# Antibody design review: glyoxalase/fosfomycin resistance/dioxygenase domain-containing protein

Target sequence: MPLVALLRCNDLDLTREHYRDALGFEVSETAEGTLSVRLEDCRVVFTAQDLWAAPAACSGTFYFHITDVEGYFAKVQDKARIAWPLQDMPYGSREFGVRDCNGYHLAFAQSAAAS

Starting Fv, with heavy (HC) and light (LC) chains each numbered sequentially: VH: EVQLVESGGGLIQPGGSLRLSCVVSGFTLSKSPMSWIRQAPGKGLEWVSVISDDGKTYYADSVKGRFTISRDSSQNTLYLQMNSLRAEDTAVYYCAREFPPSFAWGQGTLVTVSS VL: DIQMTQSPSPLSASVGDRVTITCQASQDPRGPLNWYQQKPGKAPKLLIHDETSLQAGVPSRFSGSGSGTDFTFTISSLQPEDIATYYCQQGKYNSWTFGGGTKVEIK

Predicted structure:
């Protein structure tokens, strides 16, 4: 069963534009004022509500395992805020990192070969 | 436990050439971006060059066309070929890895360009 | 090219003082903003990466903040061992810039 994260964002409109235009996610909205963003099988939901009495922050990285990390990096590298470039990590991951418009760290990692 | 050890510095006349070496341990050099940074005596830090994991190279304007970064994965060694050296290239040269998950700098090697 | 302007330079303070160093980028770097400490004769040491992330083993009196083009490095209570030159650094995979440095001295 896949994990879905619900995160606080600073601004729904800016988050929509960032994820759609800079990161190339599919975006959708609900009548309740949340934003759903999806890349392949990975989904995150944003709310501008302060449900947690805390700022938009996380002491971690959200990993998105995708089918073609090379092609995705080439697509977004000039639009996104690159936190670390595409590389092979010592823990066996081929990935790059982004800091989104809310300050969250996202890693986009090569999933195992499906074929 | 990443270790970086520079060598190859020394005294050279203007117009001369010198090749710096950086022996790397604790990660796979051919799959990681690496940098050269320099510091002139009594001055601040200046980025010189980076080589990406896929072999693309980037240079500061002050060295472009004169310096070449390269690597030999079989020897796990990073190089900086410095041609047409000038007095303003006098500096301690550091090799470094400056991206997550680990940051490491060598102790530096001194290059003095003087007649 | 992005220019990084660091201030003050130099800075004198007393032990126990709160020390603040600022770094201003000529435009949003859209990359990590890091802070380095360098003591004479030594290689630079990374203290803070990506604006706020404190490196392992770095005392909690060090912190970073900021966004866009304005970044701040703070020592909450200056200690004698904190005498050094501090550099901000912005960088992406293909172009990096260091600030000019701030030498911190004891009054």
């Amino acid at each position: 069963m896949p994990l879905v994260a619900l995160l606080r964002c600073n601004d729904l409109d800016l988050t929509r534009e960032h994820y759609r235009d800079a990161l190339g996610f599919e975006v959708s909205e609900t009548a309740e004022g949340t934003l759903s963003v999806r890349l392949e099988d990975c989904r995150v939901v944003f709310t501008a509500q302060d449900l947690w009495a805390a700022p938009a922050a996380c002491s971690g990285t959200f990993y998105f395992h995708i089918t073609d990390v090379e092609g995705y990096f080439a697509k977004v590298q000039d639009k996104a805020r690159i936190a670390w470039p595409l590389q092979d990590m010592p823990y066996g991951s081929r990935e790059f990192g982004v800091r989104d418009c809310n300050g969250y760290h996202l890693a986009f990692a090569q999933s195992a070969a499906a074929s | 436990e990443v270790q970086l050890v520079e060598s190859g510095g020394g005294l050279i006349q203007p117009g001369g050439s010198l090749r710096l070496s950086c022996v790397v341990s604790g990660f796979t050099l051919s799959k990681s971006p690496m940098s050269w940074i320099r510091q002139a005596p009594g001055k601040g830090l200046e980025w010189v060059s980076v080589i990406s994991d896929d072999g693309k190279t980037y240079y500061a304007d002050s060295v472009k066309g004169r310096f070449t970064i390269s690597r030999d994965s079989s020897q796990n060694t990073l190089y900086l070929q410095m041609n047409s050296l000038r007095a303003e290239d006098t500096a301690v040269y550091y090799c470094a890895r400056e991206f997550p998950p680990s940051f490491a700098w060598g102790q530096g090697t001194l290059v003095t360009v003087s007649s | 090219d992005i220019q990084m302007t660091q201030s003050p330079s130099p800075l004198s303070a007393s032990v126990g003082d709160r020390v603040t160093i600022t770094c201003q980028a000529s435009q949003d770097p859209r990359g990590p903003l890091n802070w380095y400490q360098q003591k004479p004769g030594k290689a630079p040491k990374l203290l803070i990466h990506d604006e706020t992330s404190l490196q392992a083993g770095v005392p909690s009196r060090f912190s970073g903040s900021g966004s866009g083009t304005d970044f701040t490095f703070t020592i909450s209570s200056l200690q004698p061992e904190d005498i050094a030159t501090y550099y901000c650094q912005q960088g992406k995979y293909n172009s990096w810039t260091f600030g000019g440095g701030t030498k911190v001295e004891i009054k």

All structures and binding effects described here were predicted by computation, and none was measured.

## The light-chain loops and CDR-H3

Step 1, LC Pro32→Ile/Lys92→Phe/Tyr93→Leu, greatly underperformed the starting baseline in silico. In CDR-L3, Tyr93 had packed against target Phe73, Gln77 and Pro85 and hydrogen-bonded to Gln77 and Asp78, while LC Pro32 had rested on target Ala83. Leucine lacks tyrosine's ring and hydroxyl, a plausible cost, but the variant could not be placed reliably.

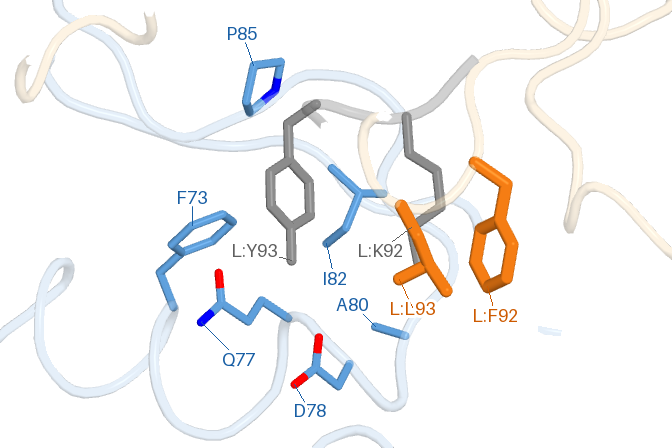
LC Tyr93→Leu/Lys92→Phe on the earlier pose near target Phe73, Gln77 and Asp78, with old side chains gray, new ones orange and target residues blue. Dashes in these pictures mark polar contacts in a single prediction; only those that persist from model to model count as bonds in the text.

Step 2 combined HC Arg97→Val with LC Gly31→Trp/Leu33→Trp and fell far below the baseline. HC Arg97 had hydrogen-bonded to target Gln87, and the LC Gly31 backbone to target Arg81. No dependable pose emerged; valine cannot make arginine's bond, and the tryptophans may have distorted CDR-L1.

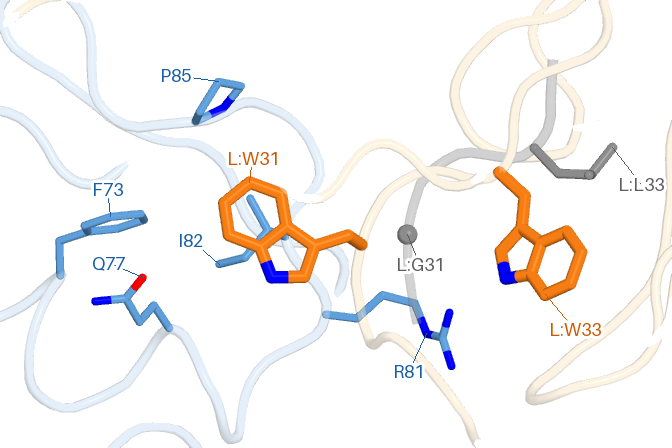
LC Gly31→Trp/Leu33→Trp with target Arg81, Ile82 and Pro85.

In step 3, HC Phe99→Arg with LC Gly31→Pro/Tyr93→Trp underperformed heavily. HC Phe99 had lain against target Trp84 and Pro85, a nonpolar patch that probably suits arginine poorly. Proline may also have constrained the LC backbone near target Arg81, though the pose was too uncertain to tell.

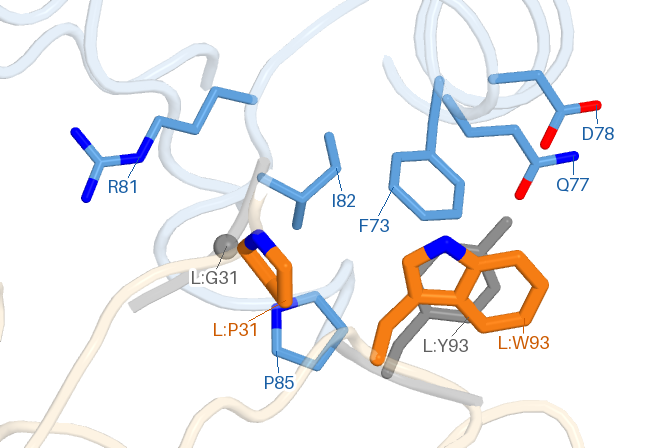
LC Tyr93→Trp/Gly31→Pro on the earlier pose, near target Gln77, Asp78 and Arg81.

HC Phe99→Trp and LC Leu33→Tyr/Glu51→Gln, step 4, underperformed by a wide margin. In CDR-L2, Glu51 had formed salt bridges with target Arg81 and Arg99, which neutral glutamine cannot reproduce. Without a credible pose, that change could not be separated from the added aromatic bulk.

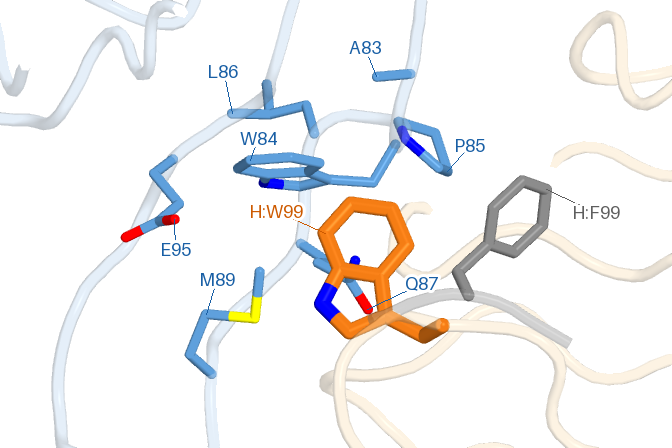
HC Phe99→Trp on the earlier pose, beside target Trp84 and Pro85.

## The heavy-chain loops around target Gln87

Step 5, HC Asp53→Tyr with LC Arg30→Leu/Ser53→Thr, outperformed the baseline in silico and replaced it. In CDR-H2, Asp53 had touched target Gln87 and paired with Arg94. Tyrosine hydrogen-bonded to target Glu70 and Arg94 and packed against these, Leu86 and Gln87, suggesting that a ring with a polar tip suits this mixed surface.

LC Leu30 exchanged arginine's bond to the target Asp78 backbone for packing against Arg81 and a backbone bond with Ile82. LC position 53 made no lasting contact either way. Elsewhere, HC Lys31 lost its salt bridge to target Asp88, and LC Asp50 its hydrogen bonds to target Arg99 and His105. No single mutation could be credited with the gain.

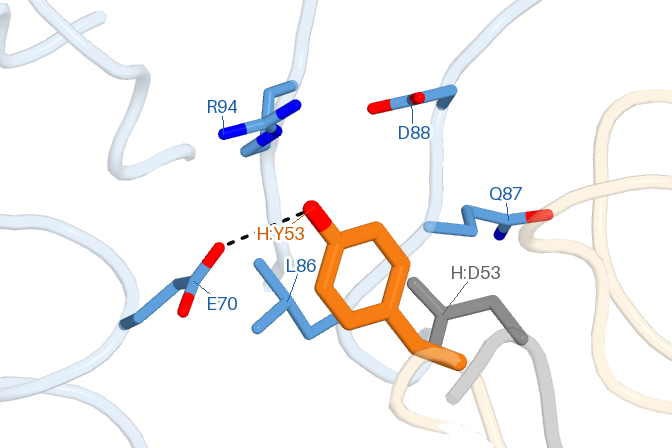
HC Asp53→Tyr among target Glu70, Leu86, Gln87 and Arg94.

Step 6 introduced HC Lys31→Asn/Arg97→Asp and LC Lys92→Tyr, and badly underperformed the new baseline. HC Lys31 had paired backbones with target Asp88, HC Arg97 had bonded to target Gln87, and LC Lys92 had only grazed target Gln77. The pose was unresolved, but reversing a charge near acidic Asp88 may have been unfavorable.

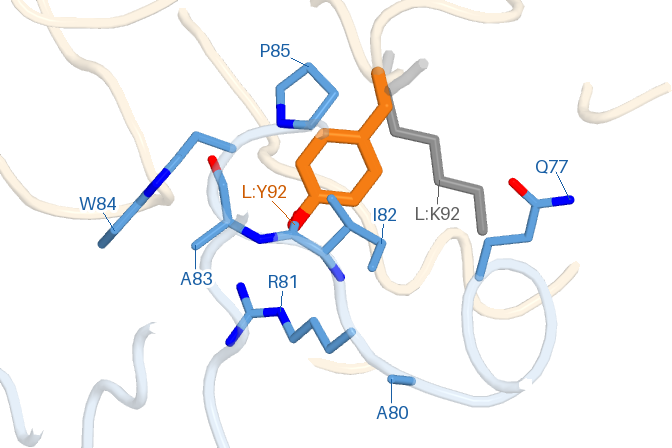
LC Lys92→Tyr on the earlier pose, near target Gln77, Ala80 and Ile82.

With HC Pro33→Val/Ser52→Leu/Pro101→Phe, step 7 outperformed the baseline in silico and was carried forward. HC Val33 kept proline's packing against target Pro85 and Gln87 and added a backbone hydrogen bond to Gln87, possibly because valine has the amide hydrogen that proline lacks. HC Phe101 met target Trp84 and His105, whereas proline had met Met89 and Pro90. HC position 52 still had no steady contact.

Nearby, HC Phe27 reached target Pro90, HC Arg97 bonded to the target Asp88 backbone, and the backbone bond to target Gln87 passed from HC Pro100 to Glu98. HC Phe99 left target Trp84 and Pro85 for Pro90. The benefit may have come from this rearrangement as a whole.

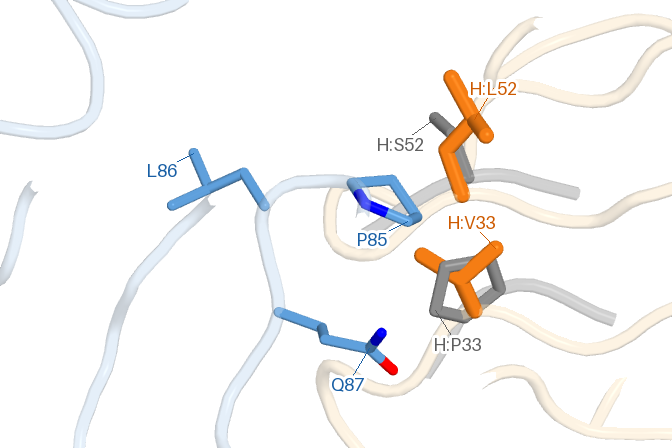
HC Pro33→Val/Ser52→Leu with target Pro85, Leu86 and Gln87.

## CDR-H1, CDR-H2 and the light chain's polar contacts

Step 8, HC Ser32→Asp with LC Thr52→Pro/Tyr93→Phe, underperformed in silico. HC position 32 and LC position 52 remained marginal contacts. LC Phe93 still packed against target Phe73, Gln77 and Ile82 and added Pro85, but lost the hydrogen bonds to Gln77 and Asp78. LC Glu51 traded its salt bridges for a backbone bond to target Arg99, and HC Val33 lost its bond to target Gln87, so the missing hydroxyl was only one possible cause.

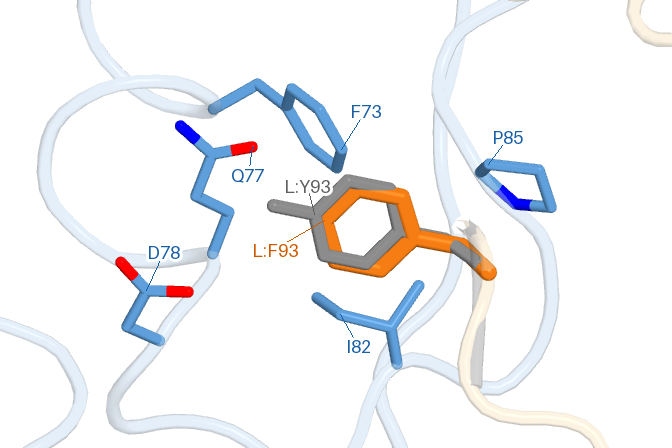
LC Tyr93→Phe beside target Phe73, Gln77 and Asp78.

HC Ser32→Glu/Tyr53→Arg and LC Pro32→Leu left step 9 far behind the baseline. The antibody adopted a different pose: HC Arg53 formed a salt bridge with target Asp78, away from tyrosine's site at Glu70, and LC Leu32 met target Arg81 instead of Ala83. HC Glu32 found no stable partner. The new charge pair apparently did not compensate for the move.

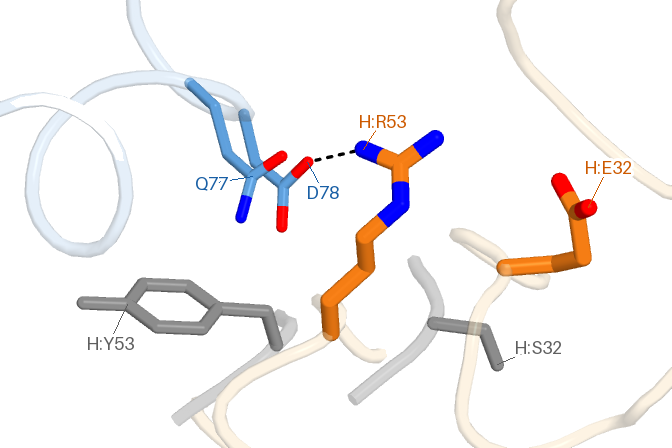
HC Tyr53→Arg/Ser32→Glu near target Gln77 and Asp78, with the old binder laid onto the new pose.

Step 10, LC Leu30→Tyr/Asp50→Tyr/Tyr93→Ser, underperformed severely. In the baseline, LC Asp50 had paired with target Arg81 and Arg99 and had regained its hydrogen bonds to Arg99 and His105. No trustworthy pose was found, perhaps because this basic patch lost an acidic partner while LC position 93 lost its ring.

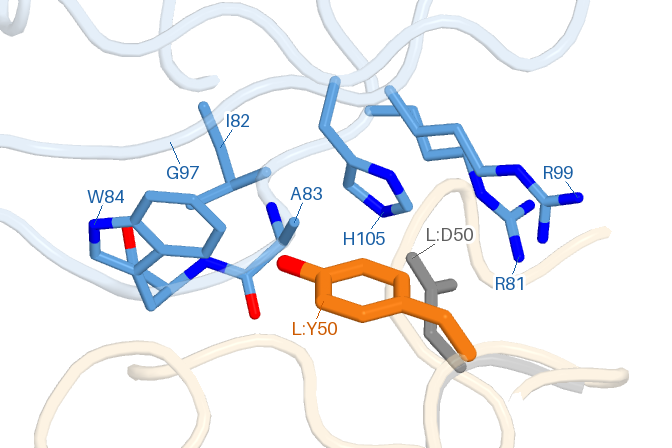
LC Asp50→Tyr on the earlier pose, among target Arg81, Arg99 and His105.

## CDR-H3 and the surrounding loops

In step 11, HC Tyr53→Met/Phe99→Trp/Phe101→Tyr greatly underperformed in silico. The pose shifted, HC Met53 merely brushed target Gln87, and neither new ring kept the former contacts with target Pro90, Trp84 or His105. New interactions, including a salt bridge from HC Asp54 to target Arg94, seemed a poor substitute for the aromatic packing.

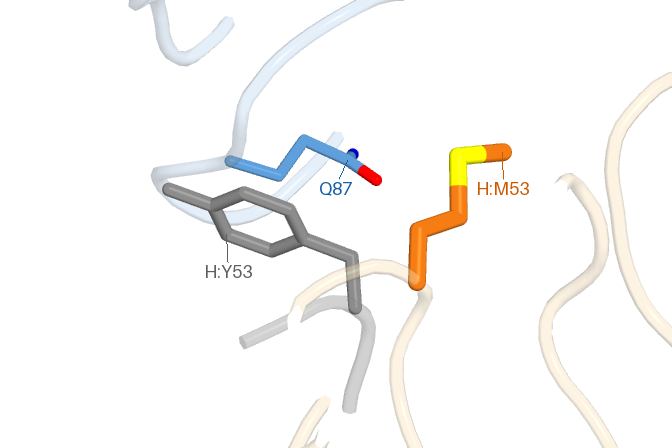
HC Tyr53→Met near target Gln87, with the old binder laid onto the new pose.

Step 12 joined HC Val33→Ala/Glu98→Asp to LC Gly91→Ser and fell far short of the baseline. HC Ala33 scarcely reached target Pro85 and Gln87, while HC Asp98 touched Pro85 instead of bonding to Gln87. HC Arg97 also lost its hydrogen bonds, and LC position 91 had no regular contact before or after. The shorter HC side chains may have loosened the network around target Gln87.

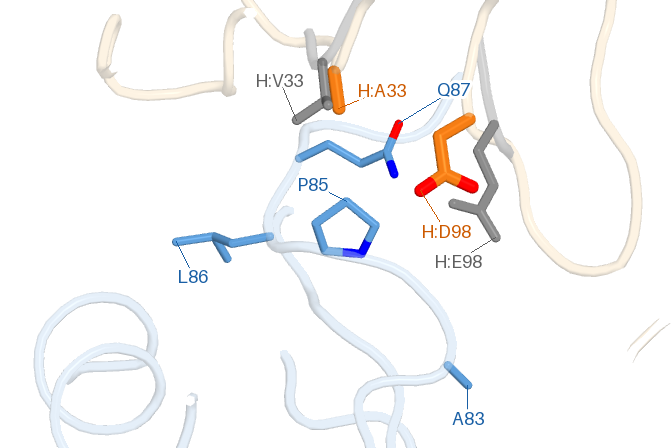
HC Val33→Ala/Glu98→Asp beside target Pro85 and Gln87.

For step 13, HC Phe101→Met with LC Leu33→Asp/Tyr93→Gly, the underperformance was large. The mutations removed the rings facing target Trp84 and Phe73 and put a charge at a probably inward-facing LC position. Any of these could have mattered, as the complex could not be modelled with confidence.

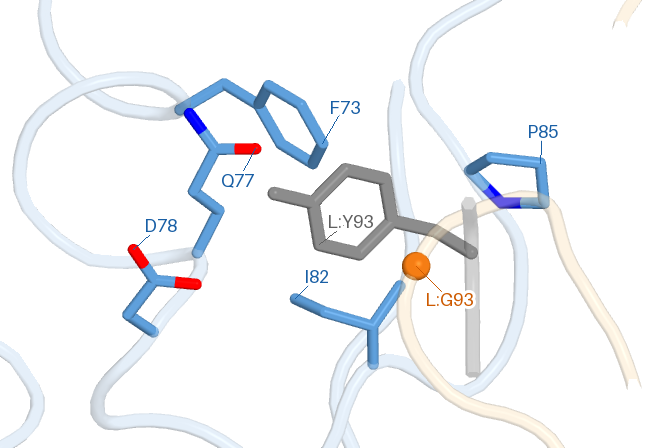
LC Tyr93→Gly with target Phe73, Gln77, Asp78 and Ile82.

## The loops facing target Arg99 and Asp88

LC Pro32→Ile/Asp50→Ser/Thr52→Ile, step 14, underperformed sharply. LC Pro32 had contacted target Ala83, and LC Thr52 had only skimmed target Arg99. Serine cannot maintain aspartate's salt bridges to target Arg81 and Arg99, a possible cost shared with step 10, although placement was again uncertain.

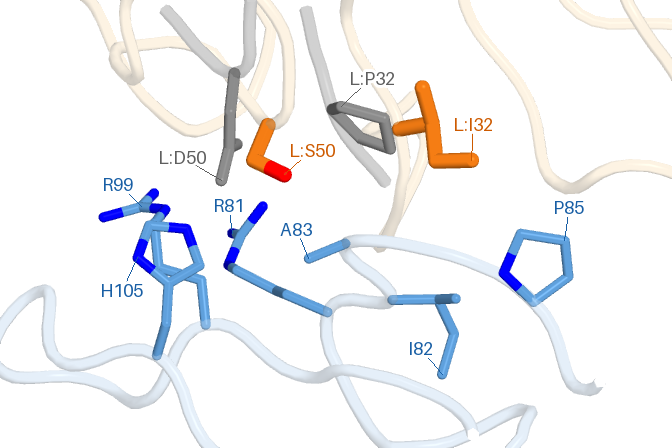
LC Asp50→Ser/Pro32→Ile with target Arg81, Ala83, Arg99 and His105.

Step 15, HC Lys31→Tyr/Val33→Pro/Glu98→Asp, strongly underperformed in silico. In a shifted pose, HC Tyr31 lay against target Pro90 instead of Asp88, and HC positions 33, 97 and 98 lost their bonds to target Gln87. As in step 12, which shared HC Asp98, disruption of this network was a likely contributor.

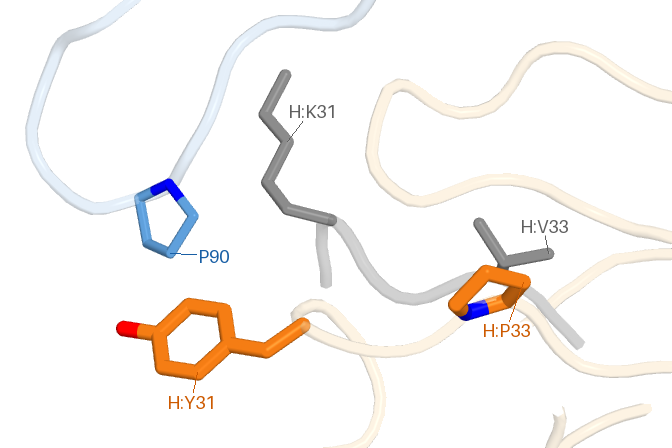
HC Lys31→Tyr/Val33→Pro near target Pro90, with the old binder laid onto the new pose.

## The whole interface

The best design came from step 7 and far outperformed the start in silico, with moderate confidence in its predicted interface. It carried HC Pro33→Val/Ser52→Leu/Asp53→Tyr/Pro101→Phe and LC Arg30→Leu/Ser53→Thr.

Final sequence: VH: EVQLVESGGGLIQPGGSLRLSCVVSGFTLSKSVMSWIRQAPGKGLEWVSVILYDGKTYYADSVKGRFTISRDSSQNTLYLQMNSLRAEDTAVYYCAREFPFSFAWGQGTLVTVSS VL: DIQMTQSPSPLSASVGDRVTITCQASQDPLGPLNWYQQKPGKAPKLLIHDETTLQAGVPSRFSGSGSGTDFTFTISSLQPEDIATYYCQQGKYNSWTFGGGTKVEIK

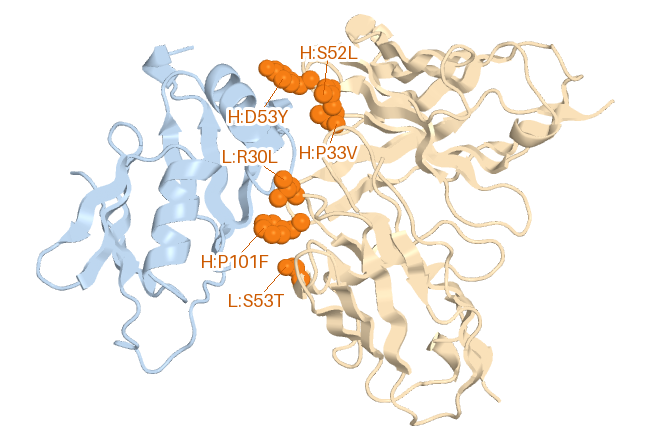
The final complex, with the target pale blue, the binder pale orange and side chains that differ from the start as orange spheres.

Because mutations came in groups, preferences at single positions remained inferences. On the HC, the predictions favored hydrogen bonds to target Gln87 and Asp88 from Arg97 and the backbones of Lys31, Val33 and Glu98. They also favored aromatic rings around that network: HC Tyr53 at target Glu70 and Leu86, HC Phe101 at target Trp84 and His105, and HC Phe27 and Phe99 at target Pro90.

On the LC, they favored acidic Asp50 and Glu51 opposite target Arg81 and Arg99, Tyr93 with its ring and hydroxyl at target Phe73, Gln77 and Asp78, and Leu30, Gly31 and Pro32 along target Arg81 to Ala83. They disfavored combinations that neutralized those acids, replaced LC Gly31, Pro32 or Tyr93, or shortened HC Val33, Arg97 or Glu98.